Mutating a nanobody against a response regulatory domain-containing protein

The target was a response regulatory domain-containing protein from Actinomycetota.

Target sequence: MGAMSDVVKHESGDVSVRKARILLYSDDRNVREKVRFAVGPTTHGQPIEWTETATHAAVTERLDNGTFDLVILDGEAAKVGGMAVARQMKHELYACPPILLLVGRPGDAWLATWSEADAAVSHPLDPFVVRDAVDSFFAPATA

Starting nanobody, numbered sequentially along the chain: QVQLQESGGGLVQPGGSLRLSCAASGTFFDYGVMGWYRQAPGKERELVASITFNGRTNYAESVEGRFTISRDNVKNTLYLQMNSLKPEDTAMYYCRDTLTGSWGQGTQVTVSS

The predicted pose of the binder on its target:
């Protein structure tokens, strides 16, 4: 039994690949699942750390306690829509992360400007469109 | 319905420059992320650059510092200024609107000495 306590731990503290931190808000689990499935575990090979929220209160708590590289808000959320959440974020955060809004149809996309979101994708969610929209917020590494 | 029409491709020597244009017509699409993508022979289509309506840009590492994406909101036209072109930039270049997922038909860029 080796008592080699002099060996320092080597697995932690290594500055390795930083994960893309994405906050996803929708009160509808199916919407959240569709988005996560469409985008998958990486963006341009960078691992994604997903934080899913189903309520406005949870969004607020996560934004108060962490930083995110992208926030995806479902504008069709039943109780508090993503547009109201986006406006609150822009009013309360000094360095608001980019906001991708899911709108009910293409004709509602002007509401992204009203809510101060950075871009929109329309329902119904096409997985290739959703993936490409999310990927467009992150820099691809060299091929 | 939106229609996207790319133009400005062509044959250019290494170190040269080209400016690609993507004209949008039909239904108004200012609110998606607009992007340039490229596909080289035998490779998958890849994002080159993107711009949001409010001017937030993102670039692939392979083109950063050489390419500039821009947007003219009056003309509803997306641009890609490509400087210091290299043979590895040879590809079909496409523009895309991610609000509805529309693609243009592509314009060929060939960089050859």
């Amino acid at each position: 039994m080796g008592a080699m306590s002099d060996v320092v731990k080597h697995e932690s503290g290594d500055v390795s690949v930083r994960k893309a931190r994405i906050l996803l808000y929708s009160d509808d689990r199916n919407v959240r699942e569709k988005v996560r499935f469409a985008v998958g575990p990486t963006t341009h090979g960078q691992p994604i750390e997903w934080t899913e929220t189903a309520t406005h209160a949870a969004v607020t708590e996560r934004l108060d306690n962490g930083t995110f590289d992208l926030v995806i808000l479902d504008g069709e959320a039943a109780k508090v829509g993503g547009m109201a959440v986006a406006r609150q974020m822009k009013h309360e955060l000094y360095a608001c992360p980019p906001i991708l809004l899911l709108v009910g149809r293409p004709g509602d996309a002007w509401l992204a400007t009203w809510s101060e979101a950075d871009a929109a994708v329309s329902h119904p969610l096409d997985p290739f469109v959703v993936r490409d929209a999310v990927d467009s917020f992150f820099a691809p590494a060299t091929a | 319905q939106v229609q996207l029409q790319e133009s400005g491709g062509g044959l250019v020597q290494p170190g040269g420059s080209l400016r690609l244009s993507c004209a949008a017509s039909g239904t108004f699409f200012d609110y998606g992320v607009m992007g340039w993508y490229r596909q080289a022979p035998g490779k998958e289509r890849e994002l080159v650059a993107s711009i949001t309506f409010n001017g937030r840009t993102n670039y692939a590492e392979s083109v950063e510092g050489r390419f500039t994406i821009s947007r003219d909101n009056v003309k509803n036209t997306l641009y890609l200024q490509m400087n210091s072109l290299k043979p590895e930039d040879t590809a079909m270049y496409y523009c895309r609107d991610t609000l509805t997922g529309s693609w243009g038909q592509g314009t060929q860029v060939t960089v050859s000495s």

All structures here were modelled, so every effect on binding is a prediction and not a measurement.

1. Judged against the starting nanobody, the first parent sequence, G32P was predicted to weaken binding greatly. G32, in the binder's CDR1, had only grazed target A119 and A120, and with proline the binder could not be placed reliably on the target. The loop may need the small size or backbone freedom of glycine, both of which proline takes away.

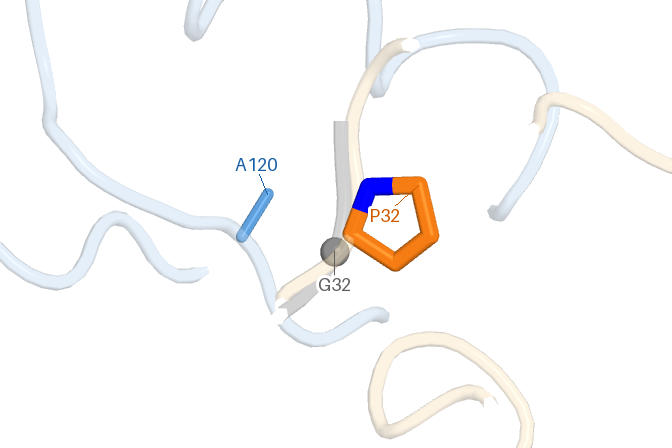
G32P near target A120, with the old side chain in gray, the new one in orange and target residues in blue. The close-ups each come from a single predicted structure, whose polar contacts are dashed; a bond that most other predictions lack is treated as absent in the text.

2. The V33I/Y59E design was expected to bind less tightly than the parent sequence. In CDR1, isoleucine kept valine's packing against target S136 and F137 and also reached A119, while binder position 59 in CDR2 stayed in marginal contact with target A139. These contacts did not explain the loss, and neither mutation was kept.

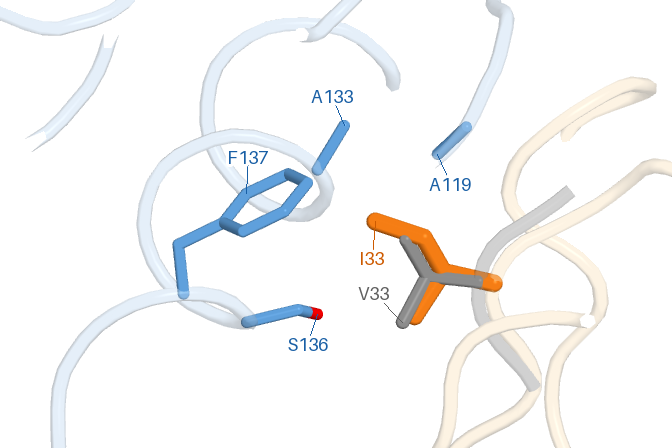
V33I beside target A119, A133, S136 and F137.

3. With N58L/Y59L, the modelled binder held the target about as firmly as before. In CDR2, N58 had hydrogen bonded to the backbone of target S136 and F138. Leucine gave up those bonds but added target F137 to its packing against F138 and A139, while binder L59 remained peripheral. The extra packing and a new bond from binder E61 to the target T142 backbone may have compensated. The parent sequence stayed.

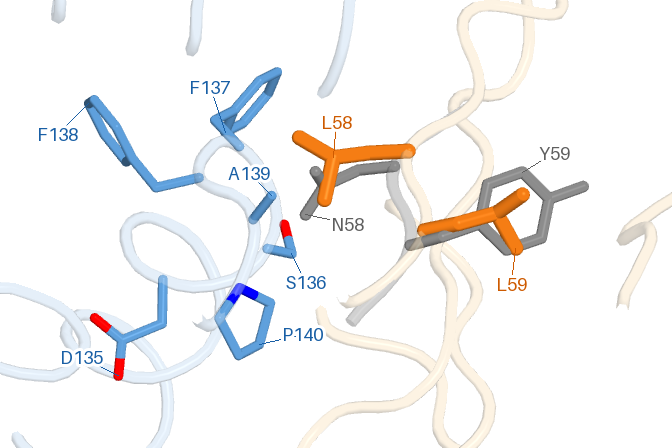
N58L/Y59L along the target stretch from D135 to P140.

4. N54G/T100S was predicted to be highly detrimental to binding. Glycine removed the CDR2 side chain that had hydrogen bonded to target D118, whereas T100 in CDR3 had merely brushed target V129. No dependable complex emerged. The lost bond was a plausible cause, but the two mutations were not tested separately.

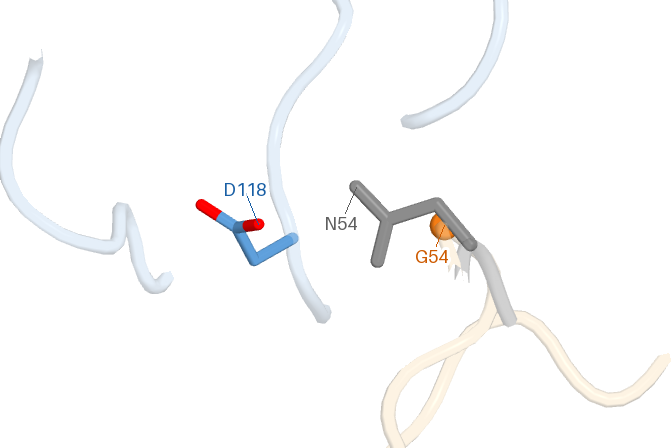
N54G next to target D118.

5. The computed outcome of Y31E was a large loss of binding. Y31 in CDR1 had rested against target A109 and W110 and shared a backbone hydrogen bond with A120. The glutamate design had no convincing fit, perhaps because a carboxylate is costly to shield from water against such nonpolar residues.

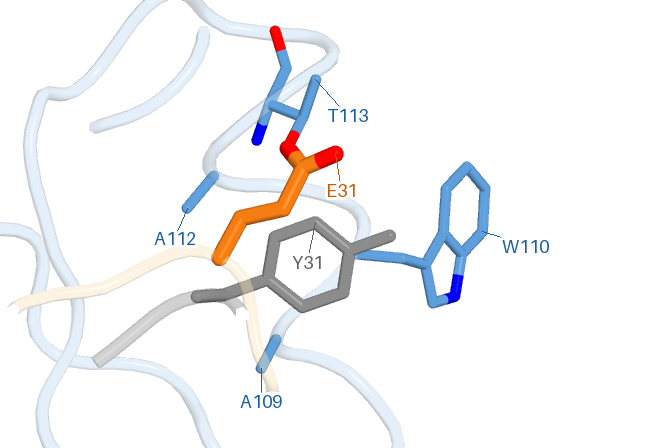
Y31E, overlaid on the parent's pose, with target A109, W110, A112 and T113.

6. Compared with the parent sequence, G32I/S50G gave much weaker predicted binding. It put a branched side chain into CDR1 close to target A119 and A120, and removed the CDR2 serine that had hydrogen bonded to the backbone of target S136. The binder's placement became uncertain, which could reflect crowding, the missing bond or both.

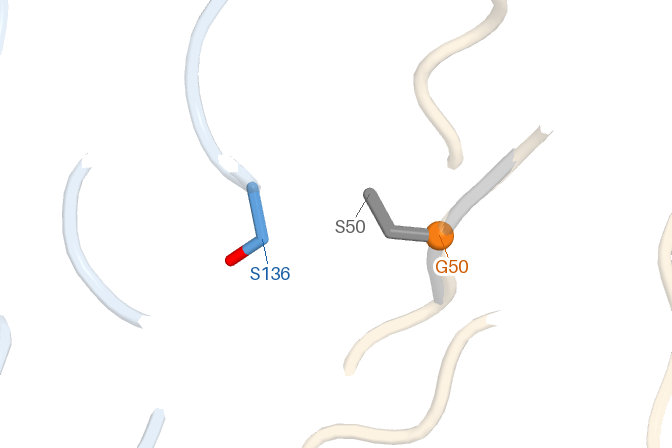
S50G, with the design superimposed on the parent's pose, beside target S136.

7. The F53R design was expected to bind more tightly than the parent sequence. F53 in CDR2 had made only glancing contact with target T113 and D118. Arginine packed against both of them and A112, hydrogen bonded to T113 and the A117 backbone, and formed a backbone-to-backbone bond with D118. Binder F28 also gained contact with target P106 and G107. A long hydrogen bond donor seemed to suit this polar patch better than a phenyl ring, and the design became the parent sequence.

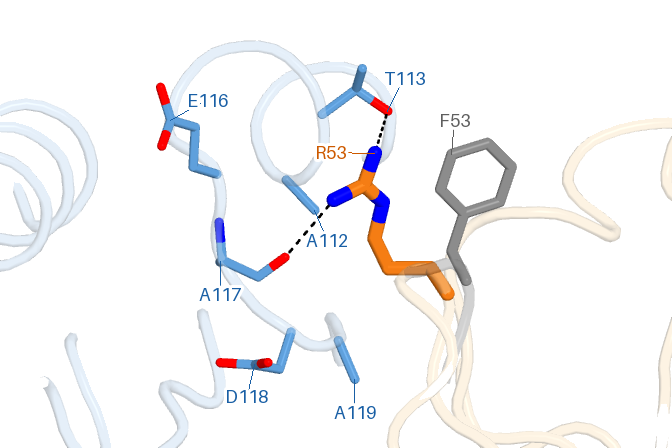
F53R among target A112, T113, E116, A117, D118 and A119.

8. With Y31N/T52N, the binder was predicted to hold the target far less firmly. Binder Y31 had lain against target A109 and W110, and T52 in CDR2 against target D118 and F137. No trustworthy binding arrangement remained. Polar amides may have been poor substitutes for that packing, though neither mutation could be blamed alone.

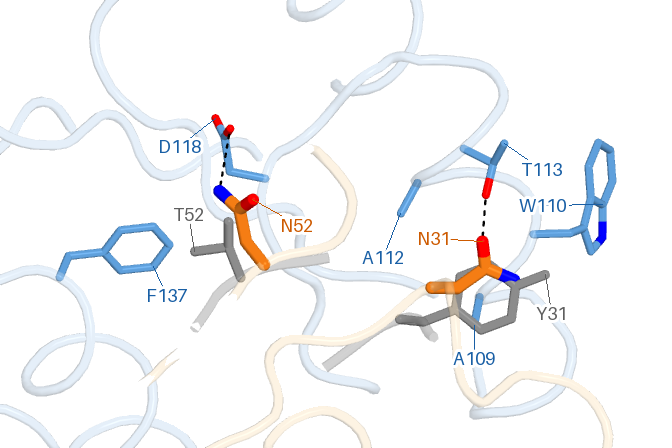
Y31N/T52N with target A109, W110, D118 and F137.

9. Applied to the F53R parent sequence, G101N was predicted to be detrimental to binding. In CDR3, asparagine turned a faint contact with target V129 into real packing. However, binder L99 lost its backbone-to-backbone bond with target S122, and binder T100 lost its packing against target P106. In this version of the loop, disturbing the neighbours apparently outweighed the local gain.

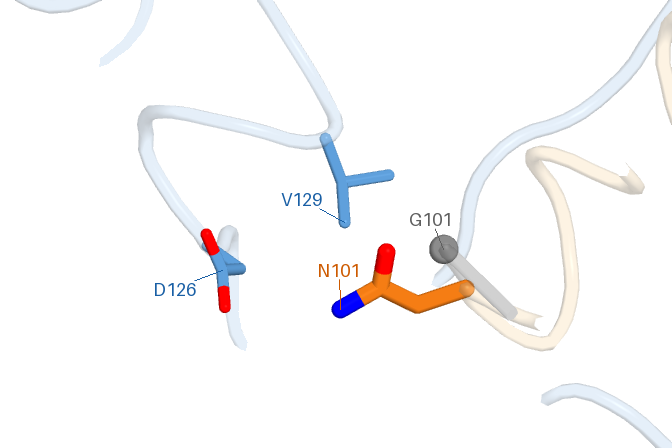
G101N near target D126 and V129.

10. The predicted outcome of L99W was a large gain in binding. L99 in CDR3 had packed against target A109, A120 and V121, and tryptophan kept these while extending to V103, P106 and S122. The broad indole ring probably covered this mostly nonpolar surface more completely. Binder N58 also gained a bond to the target A139 backbone, and binder T98 packed against target D132. The gain came despite the loss of hydrogen bonding from position 99 to target S122, and of some packing by binder F28 and R53. F53R/L99W became the parent sequence.

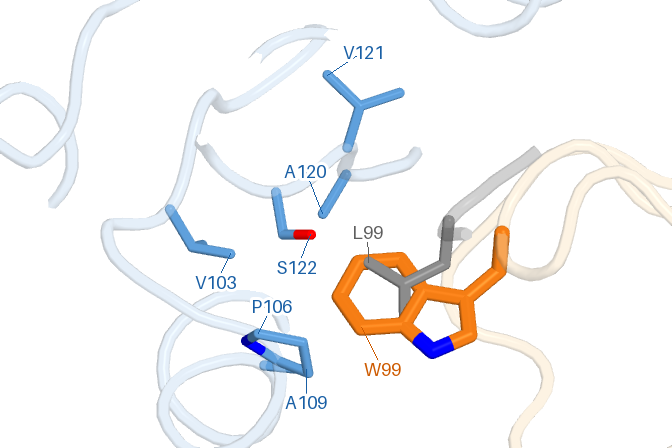
L99W against target V103, P106, A109, A120, V121 and S122.

11. Relative to that parent sequence, T98M/W99N sharply diminished predicted binding. Asparagine only skimmed the surface that tryptophan had covered, and methionine lay against target S136 where threonine had met D132 and A133. Binder V33, L47 and N54 also lost some packing, although V33 picked up target A119. Removing the large ring was a likely contributor, but T98M may have shared the responsibility.

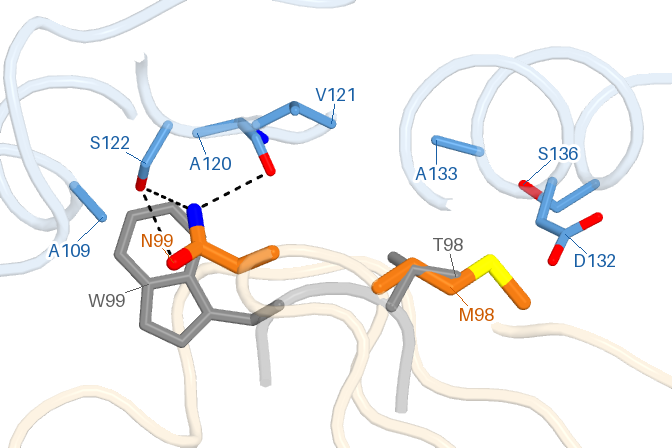
T98M/W99N with target A109, A120, V121, S122, D132, A133 and S136.

12. The S50W design was expected to bind far less tightly than the parent sequence. Binder S50 had sat against target S136 and hydrogen bonded to its backbone, and with tryptophan no well-defined complex was found. This CDR2 site probably had room for a small hydroxyl group but not for a bulky ring.

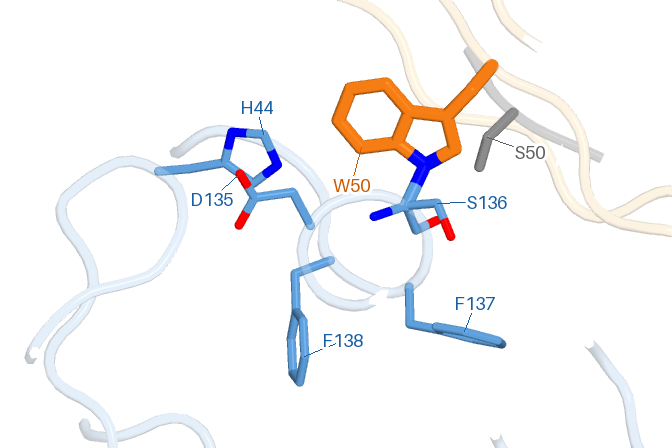
S50W near target H44, D135, S136, F137 and F138.

13. With T100S/G101N, the modelled binder held the target more firmly. Neither threonine nor serine at CDR3 position 100 made a lasting contact, while N101 again packed against target V129. Binder R96 lost its packing against target D132 but kept their salt bridge. G101N alone had been unfavourable in design 9, but the contacts it disrupted there were already absent from the W99 parent sequence. That altered background, the accompanying serine or both might explain the reversal. Both mutations were carried forward.

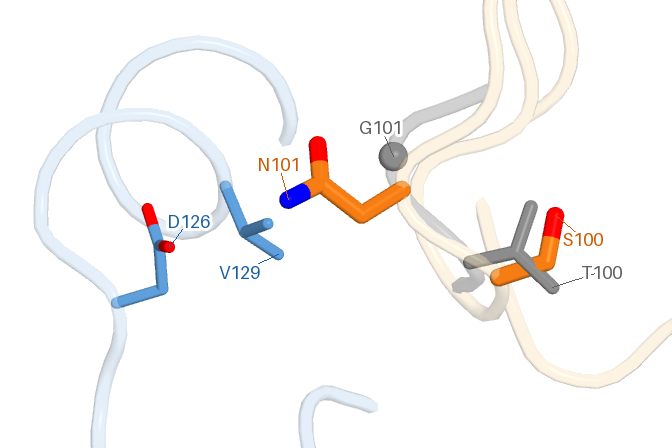
T100S/G101N near target D126 and V129.

14. In the new parent sequence, Y31I/G32I was predicted to be severely detrimental. It replaced both the CDR1 ring that met target A109 and W110 and the glycine beside target A119 and A120, leaving the binder without a credible position. Every design that replaced binder G32 had behaved this way, which suggested a need for glycine, although Y31I could also have contributed.

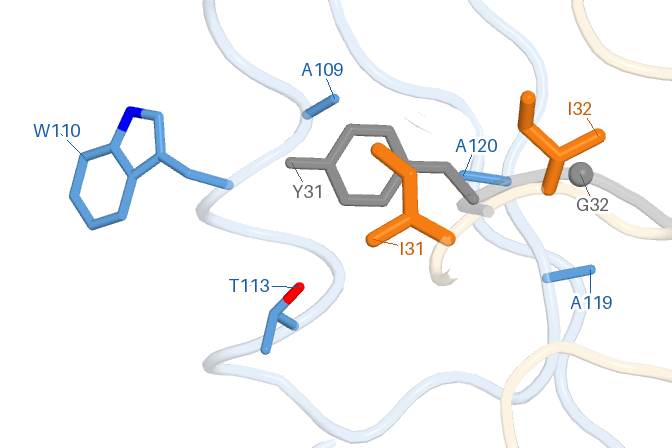
Y31I/G32I, overlaid on the parent's pose, with target A109, W110, T113, A119 and A120.

15. The computed result of R96F was a loss of binding. R96 in CDR3 had formed a salt bridge with target D132, whereas phenylalanine only grazed S136. Elsewhere, binder R56 gained a bond to the backbone of target C96 and lost its packing against F137. The simplest reading was that a neutral ring could not replace the charge pair.

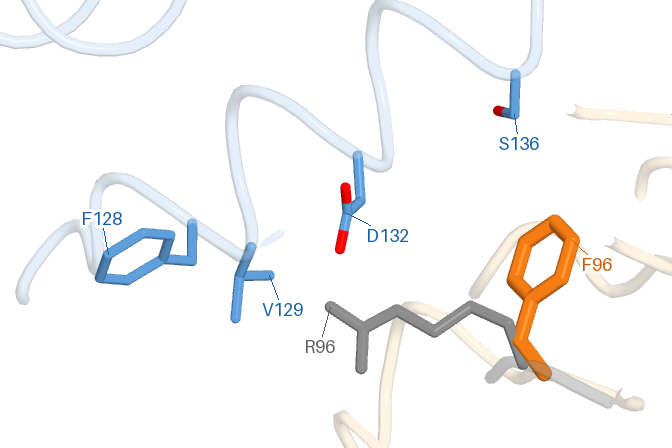
R96F with target F128, V129, D132 and S136.

16. Judged against the parent sequence, Y31K made no real difference to predicted binding. Lysine lost the packing against target W110 but kept A109 and the backbone bond to A120. Binder R53 meanwhile regained contact with target A112 and bonds to the backbone of A117 and D118. A ring was therefore not essential in the model: lysine's long hydrocarbon stem may have supplied packing that the shorter, negatively charged glutamate could not. The parent sequence kept its tyrosine.

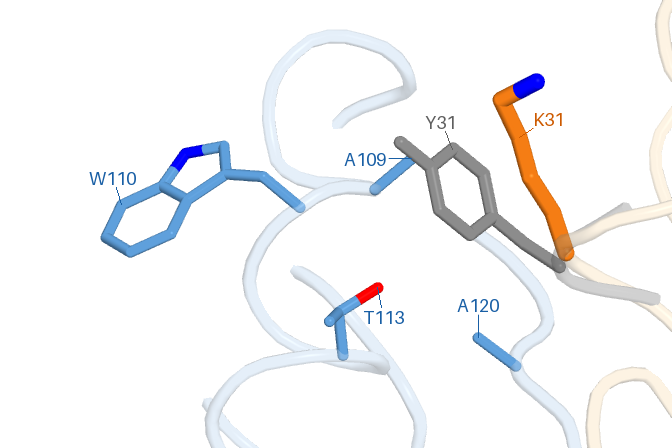
Y31K beside target A109, W110, T113 and A120.

17. The V33T design was expected to bind much less tightly than the parent sequence. V33 in CDR1 had packed against target S136 and F137, and with threonine the complex could no longer be modelled with confidence. Since the two side chains are similar in shape, the likely problem was a hydroxyl group replacing a methyl in a nonpolar contact.

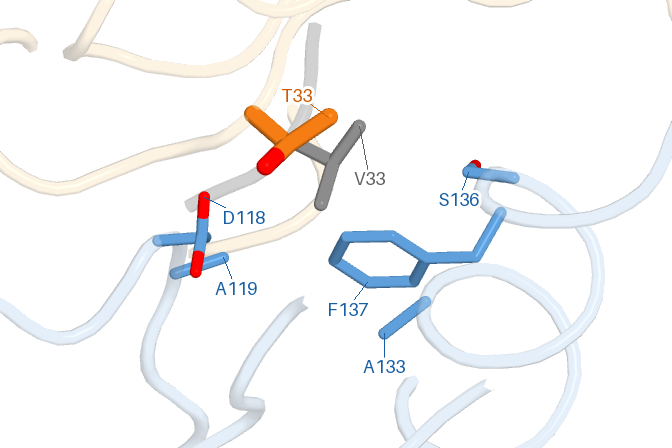
V33T, superimposed on the parent's pose, with target D118, A119, A133, S136 and F137.

The best overall was design 13, carrying F53R/L99W/T100S/G101N. It was predicted to bind far better than the starting nanobody, and its interface was modelled with confidence.

Final sequence: QVQLQESGGGLVQPGGSLRLSCAASGTFFDYGVMGWYRQAPGKERELVASITRNGRTNYAESVEGRFTISRDNVKNTLYLQMNSLKPEDTAMYYCRDTWSNSWGQGTQVTVSS

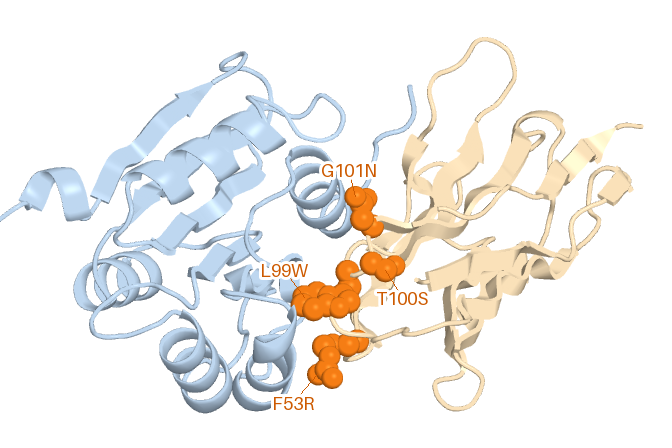
The whole final complex, with the target in pale blue, the binder in pale orange and the F53R/L99W/T100S/G101N side chains as orange spheres.

For this target, the predictions favoured a large nonpolar side chain in CDR3, with tryptophan at binder position 99 spread across target V103, P106, A109 and A120 to S122. They also favoured arginine at binder position 96 to pair with target D132, and at position 53 to hydrogen bond with target T113. Binder S100 and N101 helped as a pair alongside W99, but N101 alone was unfavourable alongside L99.

In the binder's CDR1 and CDR2, the predictions favoured keeping glycine at 32, valine at 33 against target F137, and serine at 50 against target S136. Binder position 31 accepted tyrosine or lysine beside target A109. Keeping binder T52 and N54 next to target D118 also looked prudent, though that evidence came only from paired mutations. The changes to avoid, by these predictions, were a negative charge at 31, replacement of glycine at 32, a polar group at 33, bulk at 50, loss of the positive charge at 96 and, probably, a small polar residue at 99.